The target is the septum formation inhibitor Maf from a Dehalococcoidia bacterium.

Target sequence: MSRLSREKAEASMVNGIVGTILAADTTVVLDGEVMGKPATRHEAKHMLLKLQGRVHSVVTGVTVRGIMGANFVTASRATSVHVRDFSESEMELYLDSGTPMDRAGAYGVQDMPFNPVTKMDGCYLNVVGLPLCTVVSLMEKVGTVLKLHPRLRVPYFDRCDGCELGCREA

Starting binder sequence: NPDITKEPRILPNGWTILIARDANGEVLLILAGDGEHASGPPKSPAERRRRLRRWRRLPELDFSLFDVEDERRRRRRRQ

Predicted complex (target, then binder):
């Protein structure tokens, strides 16, 4: 999790390009086991069957490097995610779309009409894969200020219980 | 923001990045690719296009909703 986001940040340090580097990596954890991106449709179906009707953890590791330093700052954030039960037919349609193949755990919280997630305990943006409060905090540590525009609206901010930045609409 | 450009690149080690630049061409932020491209450079033009396509979906990330300020940009404003 945090190791992979750090590796991405390190791999991005080439050719003398000067700028703040942001890397994130999102992992699905069920029963202590990490679920990555499925390699095959069969594996994707297996992951969905393991996740349905249960609660799992989504962990995003974030690494930032500022323009002036050699140091990386890294943090991670976990969100508990509740998955609904799937009918066989809707799961097969989702698998046929190919979308699960690009997602850790074979699903994306943003995927519609499949809509796999019923509840989250934590940060929605962490599940999407870019927990903005964590990103802002890490950037401040390296001397980079990331200001969020007051009109920022993400379709799921109203469901972002526990947001530390106040990204939710007042 | 039409004044922000997004430049995807594939690095020699096979990782992809997105370089966001302001209207003056200065780097705002470098985004490292999500979990892709640990296997070295692309073996064909089709594979190169496939790897870069993920970054084209990120144009939906609206950089006009973010302001980025670092030490280099602070210095330029004072000069």

All structures and binding outcomes here are computational predictions, and none has been measured.

## Step 1: D34→S + D67→Q

Problem: Relative to the starting design, our first incumbent, is the D34→S + D67→Q variant predicted to bind more tightly or more loosely?

Solution: More loosely. Binder D34, in a loop, only grazes target A24 and K37, while D67, in strand 4, forms a backbone hydrogen bond with target K147. The variant cannot be placed reliably on the target. Both changes remove a negative charge near a lysine, which may matter, but neither can be blamed individually.

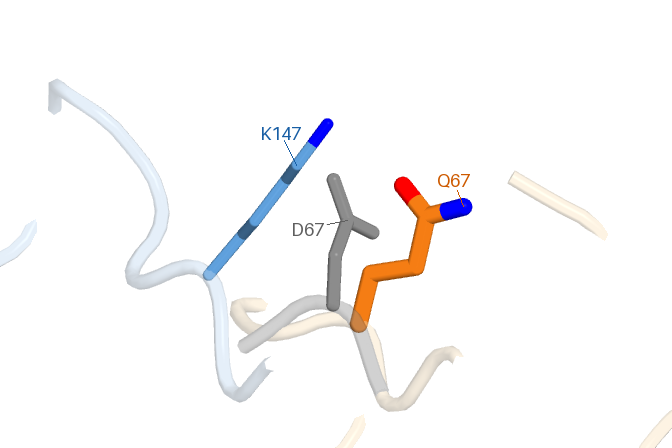
D67→Q beside target K147, with the old side chain gray, the new one orange and target residues blue. Only one of the repeated predictions is pictured each time, with dashes for its possible hydrogen bonds; the discussion ignores those that don't recur across predictions.

## Step 2: L65→F + R72→D

Problem: Would L65→F + R72→D be worth keeping for binding purposes?

Solution: No, predicted binding declines. Binder L65, in helix 1, rests against target H149 and L152 and makes a backbone hydrogen bond with H149. R72, in helix 2, brushes target V18 and I67. The variant's placement is uncertain, and the cause could be the bulkier ring, the charge reversal or both.

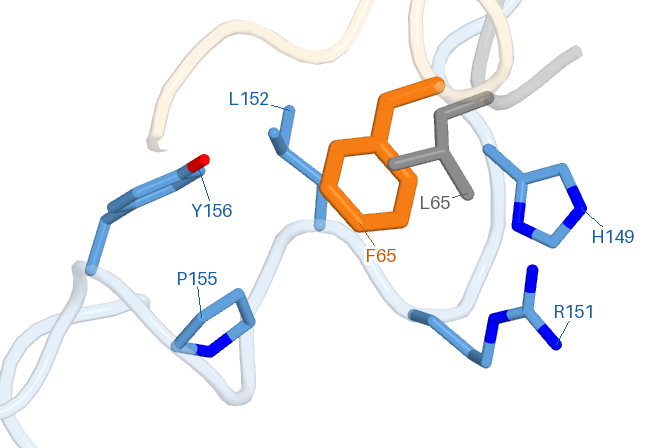
L65→F with target H149, R151, L152, P155 and Y156.

## Step 3: V27→N

Problem: For predicted binding, is V27→N an upgrade or a downgrade?

Solution: A large downgrade. Binder V27 sits in the loop before strand 3 and lies against target G19. With asparagine, no dependable binding arrangement emerges. A polar amide is plausibly a poor substitute for a compact, nonpolar group at this spot.

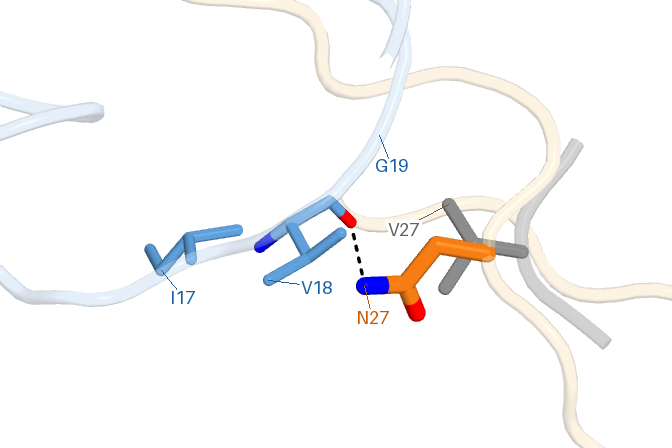
V27→N with target I17, V18 and G19.

## Step 4: R9→E

Problem: If the R9→E variant were built, would it be expected to beat the incumbent?

Solution: Probably not; they would be about even. Binder R9, in strand 1, skims target I17. Glutamate skims N15 and I17, and the binder shifts position. Neither side chain engages much, which may be why reversing the charge matters so little. The incumbent keeps R9.

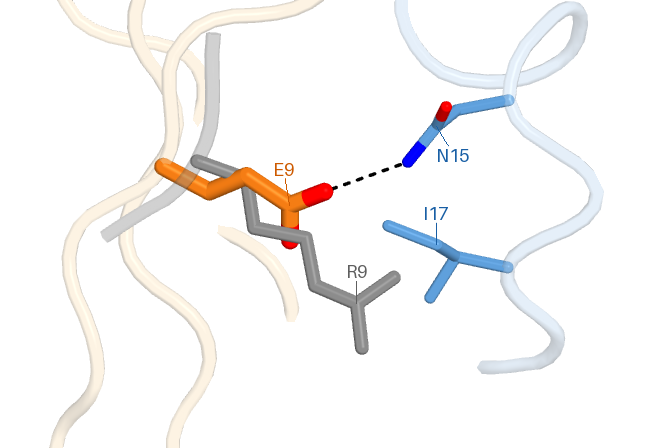
R9→E with target N15 and I17.

## Step 5: E69→L

Problem: What is the predicted effect of E69→L on binding?

Solution: Strongly negative. Binder E69, in strand 4, is hydrogen bonded backbone to backbone with target V145, and the leucine variant has no trustworthy pose. Leucine could make the same backbone bond, so that contact does not explain the loss. The acidic side chain may matter because target K147 is nearby.

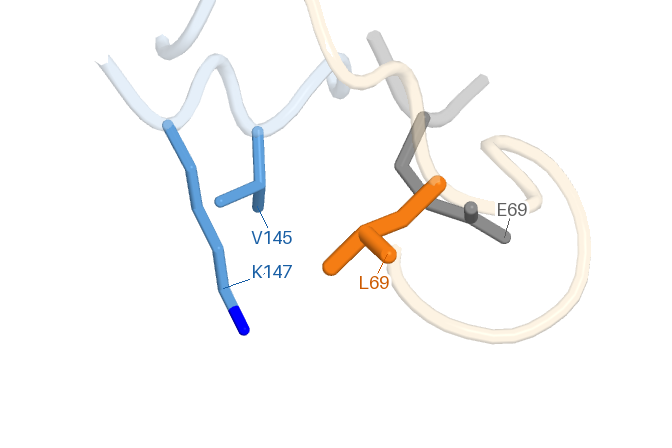
E69→L with target V145 and K147.

## Step 6: S64→R

Problem: Would S64→R be expected to make this binder better or worse?

Solution: Worse. Binder S64, in helix 1, has only glancing contact with target H149. With arginine, the model cannot settle on a pose. A long, charged side chain may be hard to accommodate here, although serine's faint contact offers little evidence.

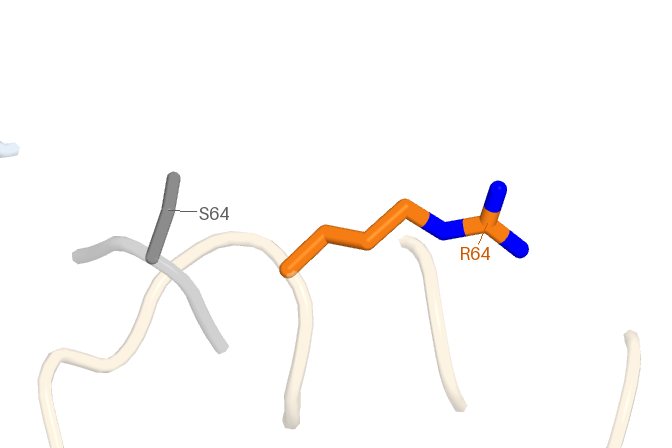
S64→R, with the variant laid onto the earlier design's pose and no target residue close enough to draw.

## Step 7: V27→L

Problem: Relative to the incumbent, is the V27→L variant predicted to bind more tightly or more loosely?

Solution: Much more loosely. Leucine preserves the nonpolar character of the loop residue facing target G19, yet the complex again becomes uncertain. Together with step 3, this suggests that hydrophobicity is not enough. Valine's short shape, branched right next to the backbone, may be what fits.

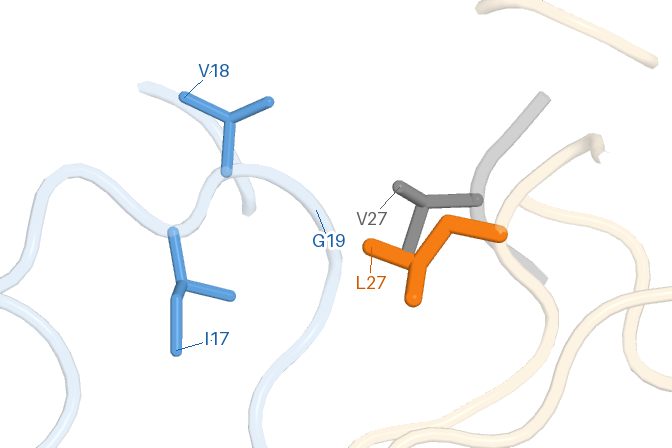
V27→L with target I17, V18 and G19.

## Step 8: S64→Y

Problem: Would S64→Y be worth keeping for binding purposes?

Solution: No, computed binding falls. Replacing the serine that grazes target H149 leaves the binder without a reliable placement. Tyrosine and arginine differ chemically but are both large, so limited room at this helix position is a reasonable inference.

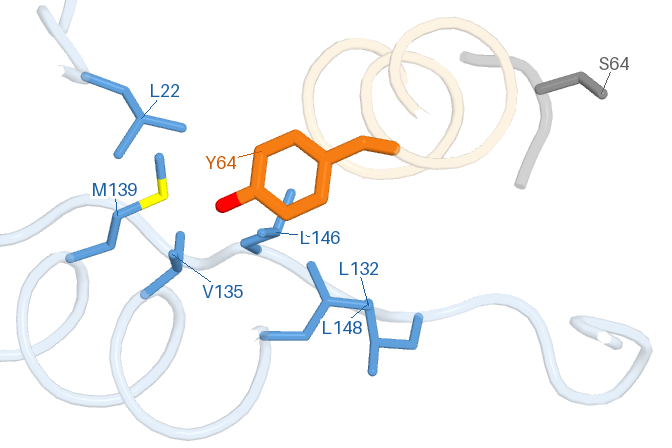
S64→Y, with the variant laid onto the earlier design's pose, near target L22, L132, V135, M139, L146 and L148.

## Step 9: W15→D

Problem: For predicted binding, is W15→D an upgrade or a downgrade?

Solution: Neither; it is a sideways move. Binder W15, in strand 2, leans on target K8 and A11, whereas aspartate finds no lasting partner. As the pose shifts, binder L11 leaves target S12 and binder L65 meets target R151. The tryptophan contact seems dispensable, or the shift compensates. The incumbent keeps W15.

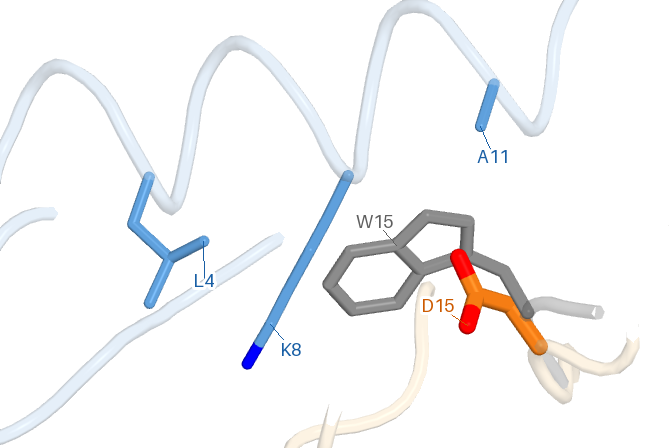
W15→D with target L4, K8 and A11.

## Step 10: D67→E

Problem: If the D67→E variant were built, would it be expected to beat the incumbent?

Solution: Most likely, yes, and it becomes the new incumbent. Binder residue 67 makes the same backbone hydrogen bond with target K147 before and after, so the contacts do not account for the gain. Glutamate keeps the negative charge, reaches farther and generally suits a strand better than aspartate, any of which might contribute.

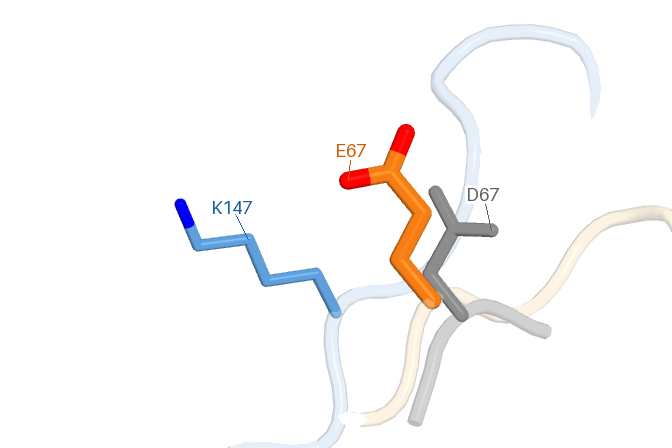
D67→E beside target K147.

## Step 11: R50→V

Problem: What is the predicted effect of R50→V on binding?

Solution: Negative. In the incumbent, binder R50 in helix 1 lies against target D102 and forms a salt bridge with it. Valine is short and uncharged, and hardly reaches D102. Binder V27 gains contact with target G19, and binder R72 with target I67, but these apparently fail to offset the lost charge pair.

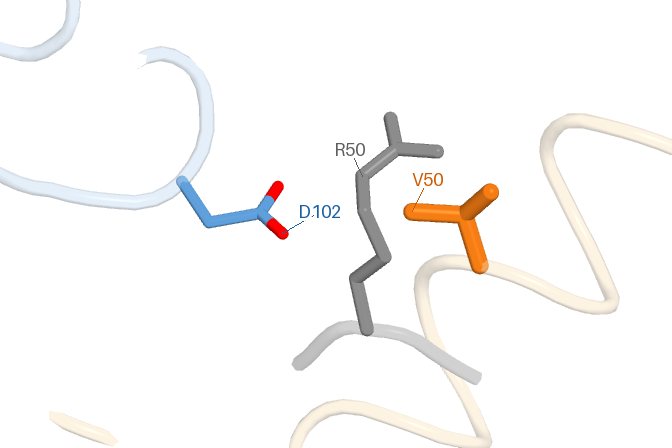
R50→V beside target D102.

## Step 12: E67→R

Problem: Would E67→R be expected to make this binder better or worse?

Solution: Far worse. The change puts a positive charge on the strand residue paired with target K147, and no convincing pose remains. Repulsion from the lysine is a likely reason. A preference for an acid would fit glutamate's gain and the decline of the glutamine variant, though the latter carries a second change.

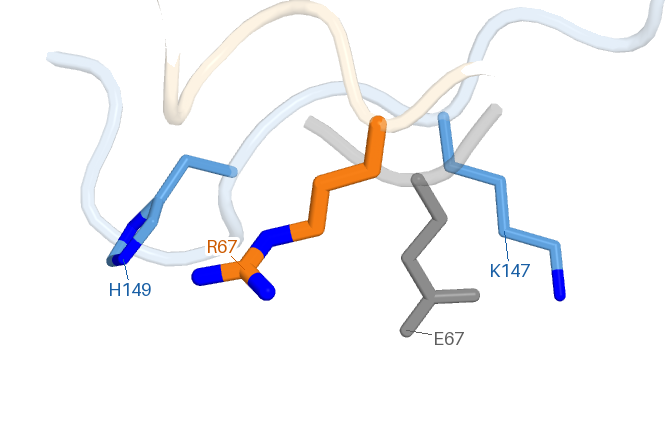
E67→R with target K147 and H149.

## Step 13: A38→E

Problem: Relative to the incumbent, is the A38→E variant predicted to bind more tightly or more loosely?

Solution: More loosely. Binder A38, in a loop, lightly touches target L4, K8 and D25, while glutamate holds no steady contact. Binder D34 gains a salt bridge with target K37, but the one between binder R50 and target D102 disappears. That loss echoes step 11 and may explain the decline.

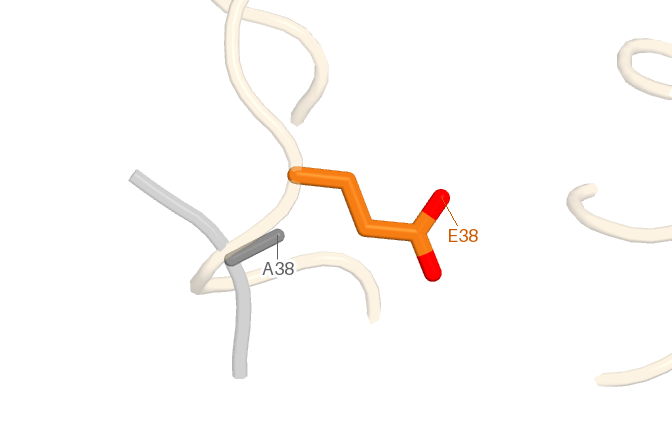
A38→E, with the old binder laid onto the new pose and no target residue close enough to draw.

## Step 14: G33→Y

Problem: Would G33→Y be worth keeping for binding purposes?

Solution: Not especially; predicted binding barely changes. Binder G33, just past strand 3, grazes target K8 and S12. Tyrosine instead hydrogen bonds to the backbone of target V128 and rests on G129 and L130. Binder W15, A32 and E36 also gain contacts with target E7, A24 and G108, respectively. Losing glycine's flexibility may cancel these gains, but the contacts alone do not explain the tie. G33 stays.

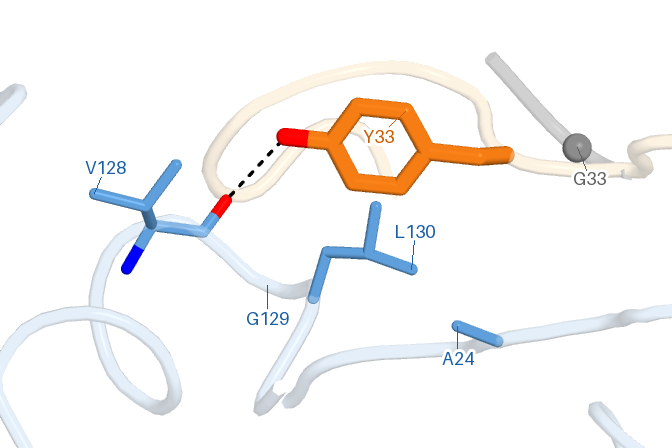
G33→Y, with the old binder laid onto the new pose, near target A24, V128, G129 and L130.

## Step 15: S64→A

Problem: For predicted binding, is S64→A an upgrade or a downgrade?

Solution: An upgrade, and it is carried forward. In the current incumbent, binder S64 has no stable target contact. Alanine just reaches the nonpolar target residues L132, L146 and L148. Binder F63 takes over the packing and backbone bond with target H149 from L65, which also leaves target L152, and binder R54 meets target R103. A small, nonpolar, helix-friendly residue seems to suit a place where arginine and tyrosine do not.

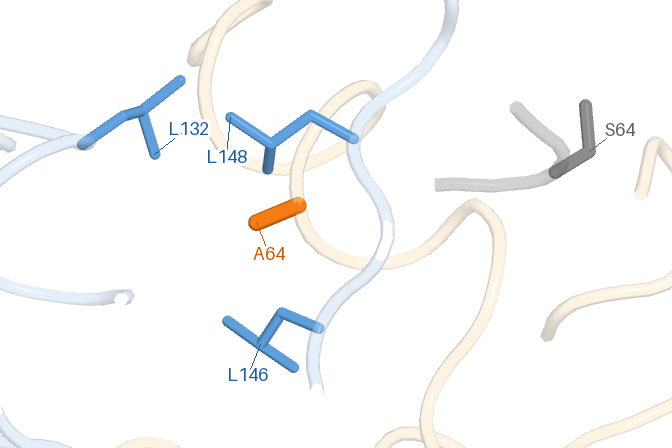
S64→A, with the old binder laid onto the new pose, near target L132, L146 and L148.

## Step 16: D62→M

Problem: If the D62→M variant were built, would it be expected to beat the incumbent?

Solution: Most likely, yes, so the incumbent takes M62. Binder D62, in helix 1, has no consistent partner, whereas methionine nestles against target L22, L132 and L146. Covering these leucines with a flexible, nonpolar chain probably drives the gain. Elsewhere, binder V27 meets target V18, and binder A32 and E36 hydrogen bond to the backbones of target A24 and V109. Binder E60 loses target L125, and F63 releases target H149.

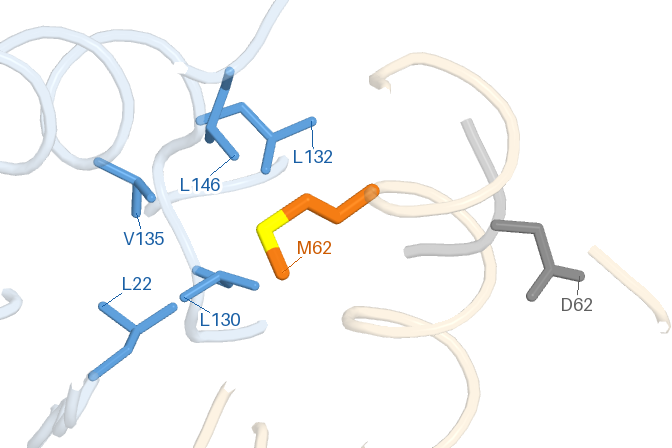
D62→M, with the old binder laid onto the new pose, near target L22, L130, L132, V135 and L146.

## Step 17: I10→E + P59→V

Problem: What is the predicted effect of I10→E + P59→V on binding?

Solution: Positive, and both changes are kept. Binder residue 10, in strand 1, has no steady target contact in either form, and residue 59, in helix 1, only brushes target L130 in both. Binder L28 gains a backbone bond with target T20, and V27 replaces binder I19 against target I17. However, binder E69 loses its packing and salt bridge with target K147, and binder D34 nears the like-charged target D25. Removing proline might steady the helix, but the contacts give no clear explanation and neither change can be credited alone.

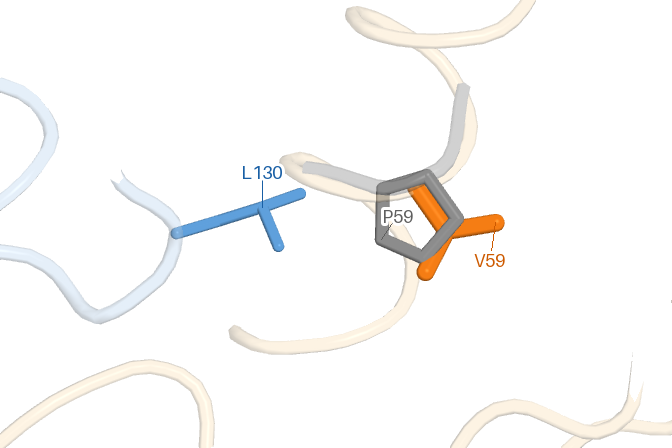
P59→V beside target L130.

## What the target favors

The best design carries I10→E + P59→V + D62→M + S64→A + D67→E. It is predicted to bind far better than the start, with a confidently modelled interface.

Final binder sequence: NPDITKEPRELPNGWTILIARDANGEVLLILAGDGEHASGPPKSPAERRRRLRRWRRLVELMFALFEVEDERRRRRRRQ

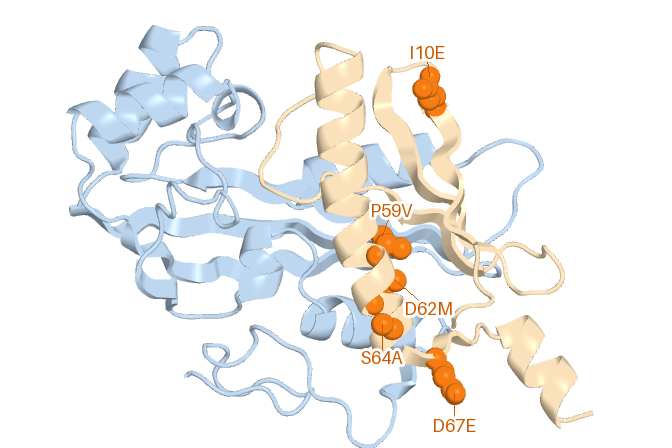
The final complex, with the target pale blue, the binder pale orange and side chains that differ from the start as orange spheres.

The predictions favor a binder that pairs with two target strands. Binder L28, I30 and A32 make backbone bonds with target T20, L22 and A24, while binder E67 and E69 do so with target K147 and V145. Nonpolar side chains cover the neighboring surface: binder M62 lies on target L22, L130, L132 and L146, and binder F66 on target L132, V136, L146 and L148. Binder loop residues E36 and H37 also engage the target around R103 to V109, though neither is varied here.

On the binder, the favored choices are valine at 27, methionine at 62, small alanine at 64 and glutamate at 67 and 69. Arginine is favored at 50, where it joins R54 in pairing with target D102. Positions 9, 15 and 33 tolerate the changes tried without a predicted gain.

The predictions argue against asparagine or leucine at 27, glutamate at 38, valine at 50, bulky side chains at 64, a positive charge at 67 and leucine at 69.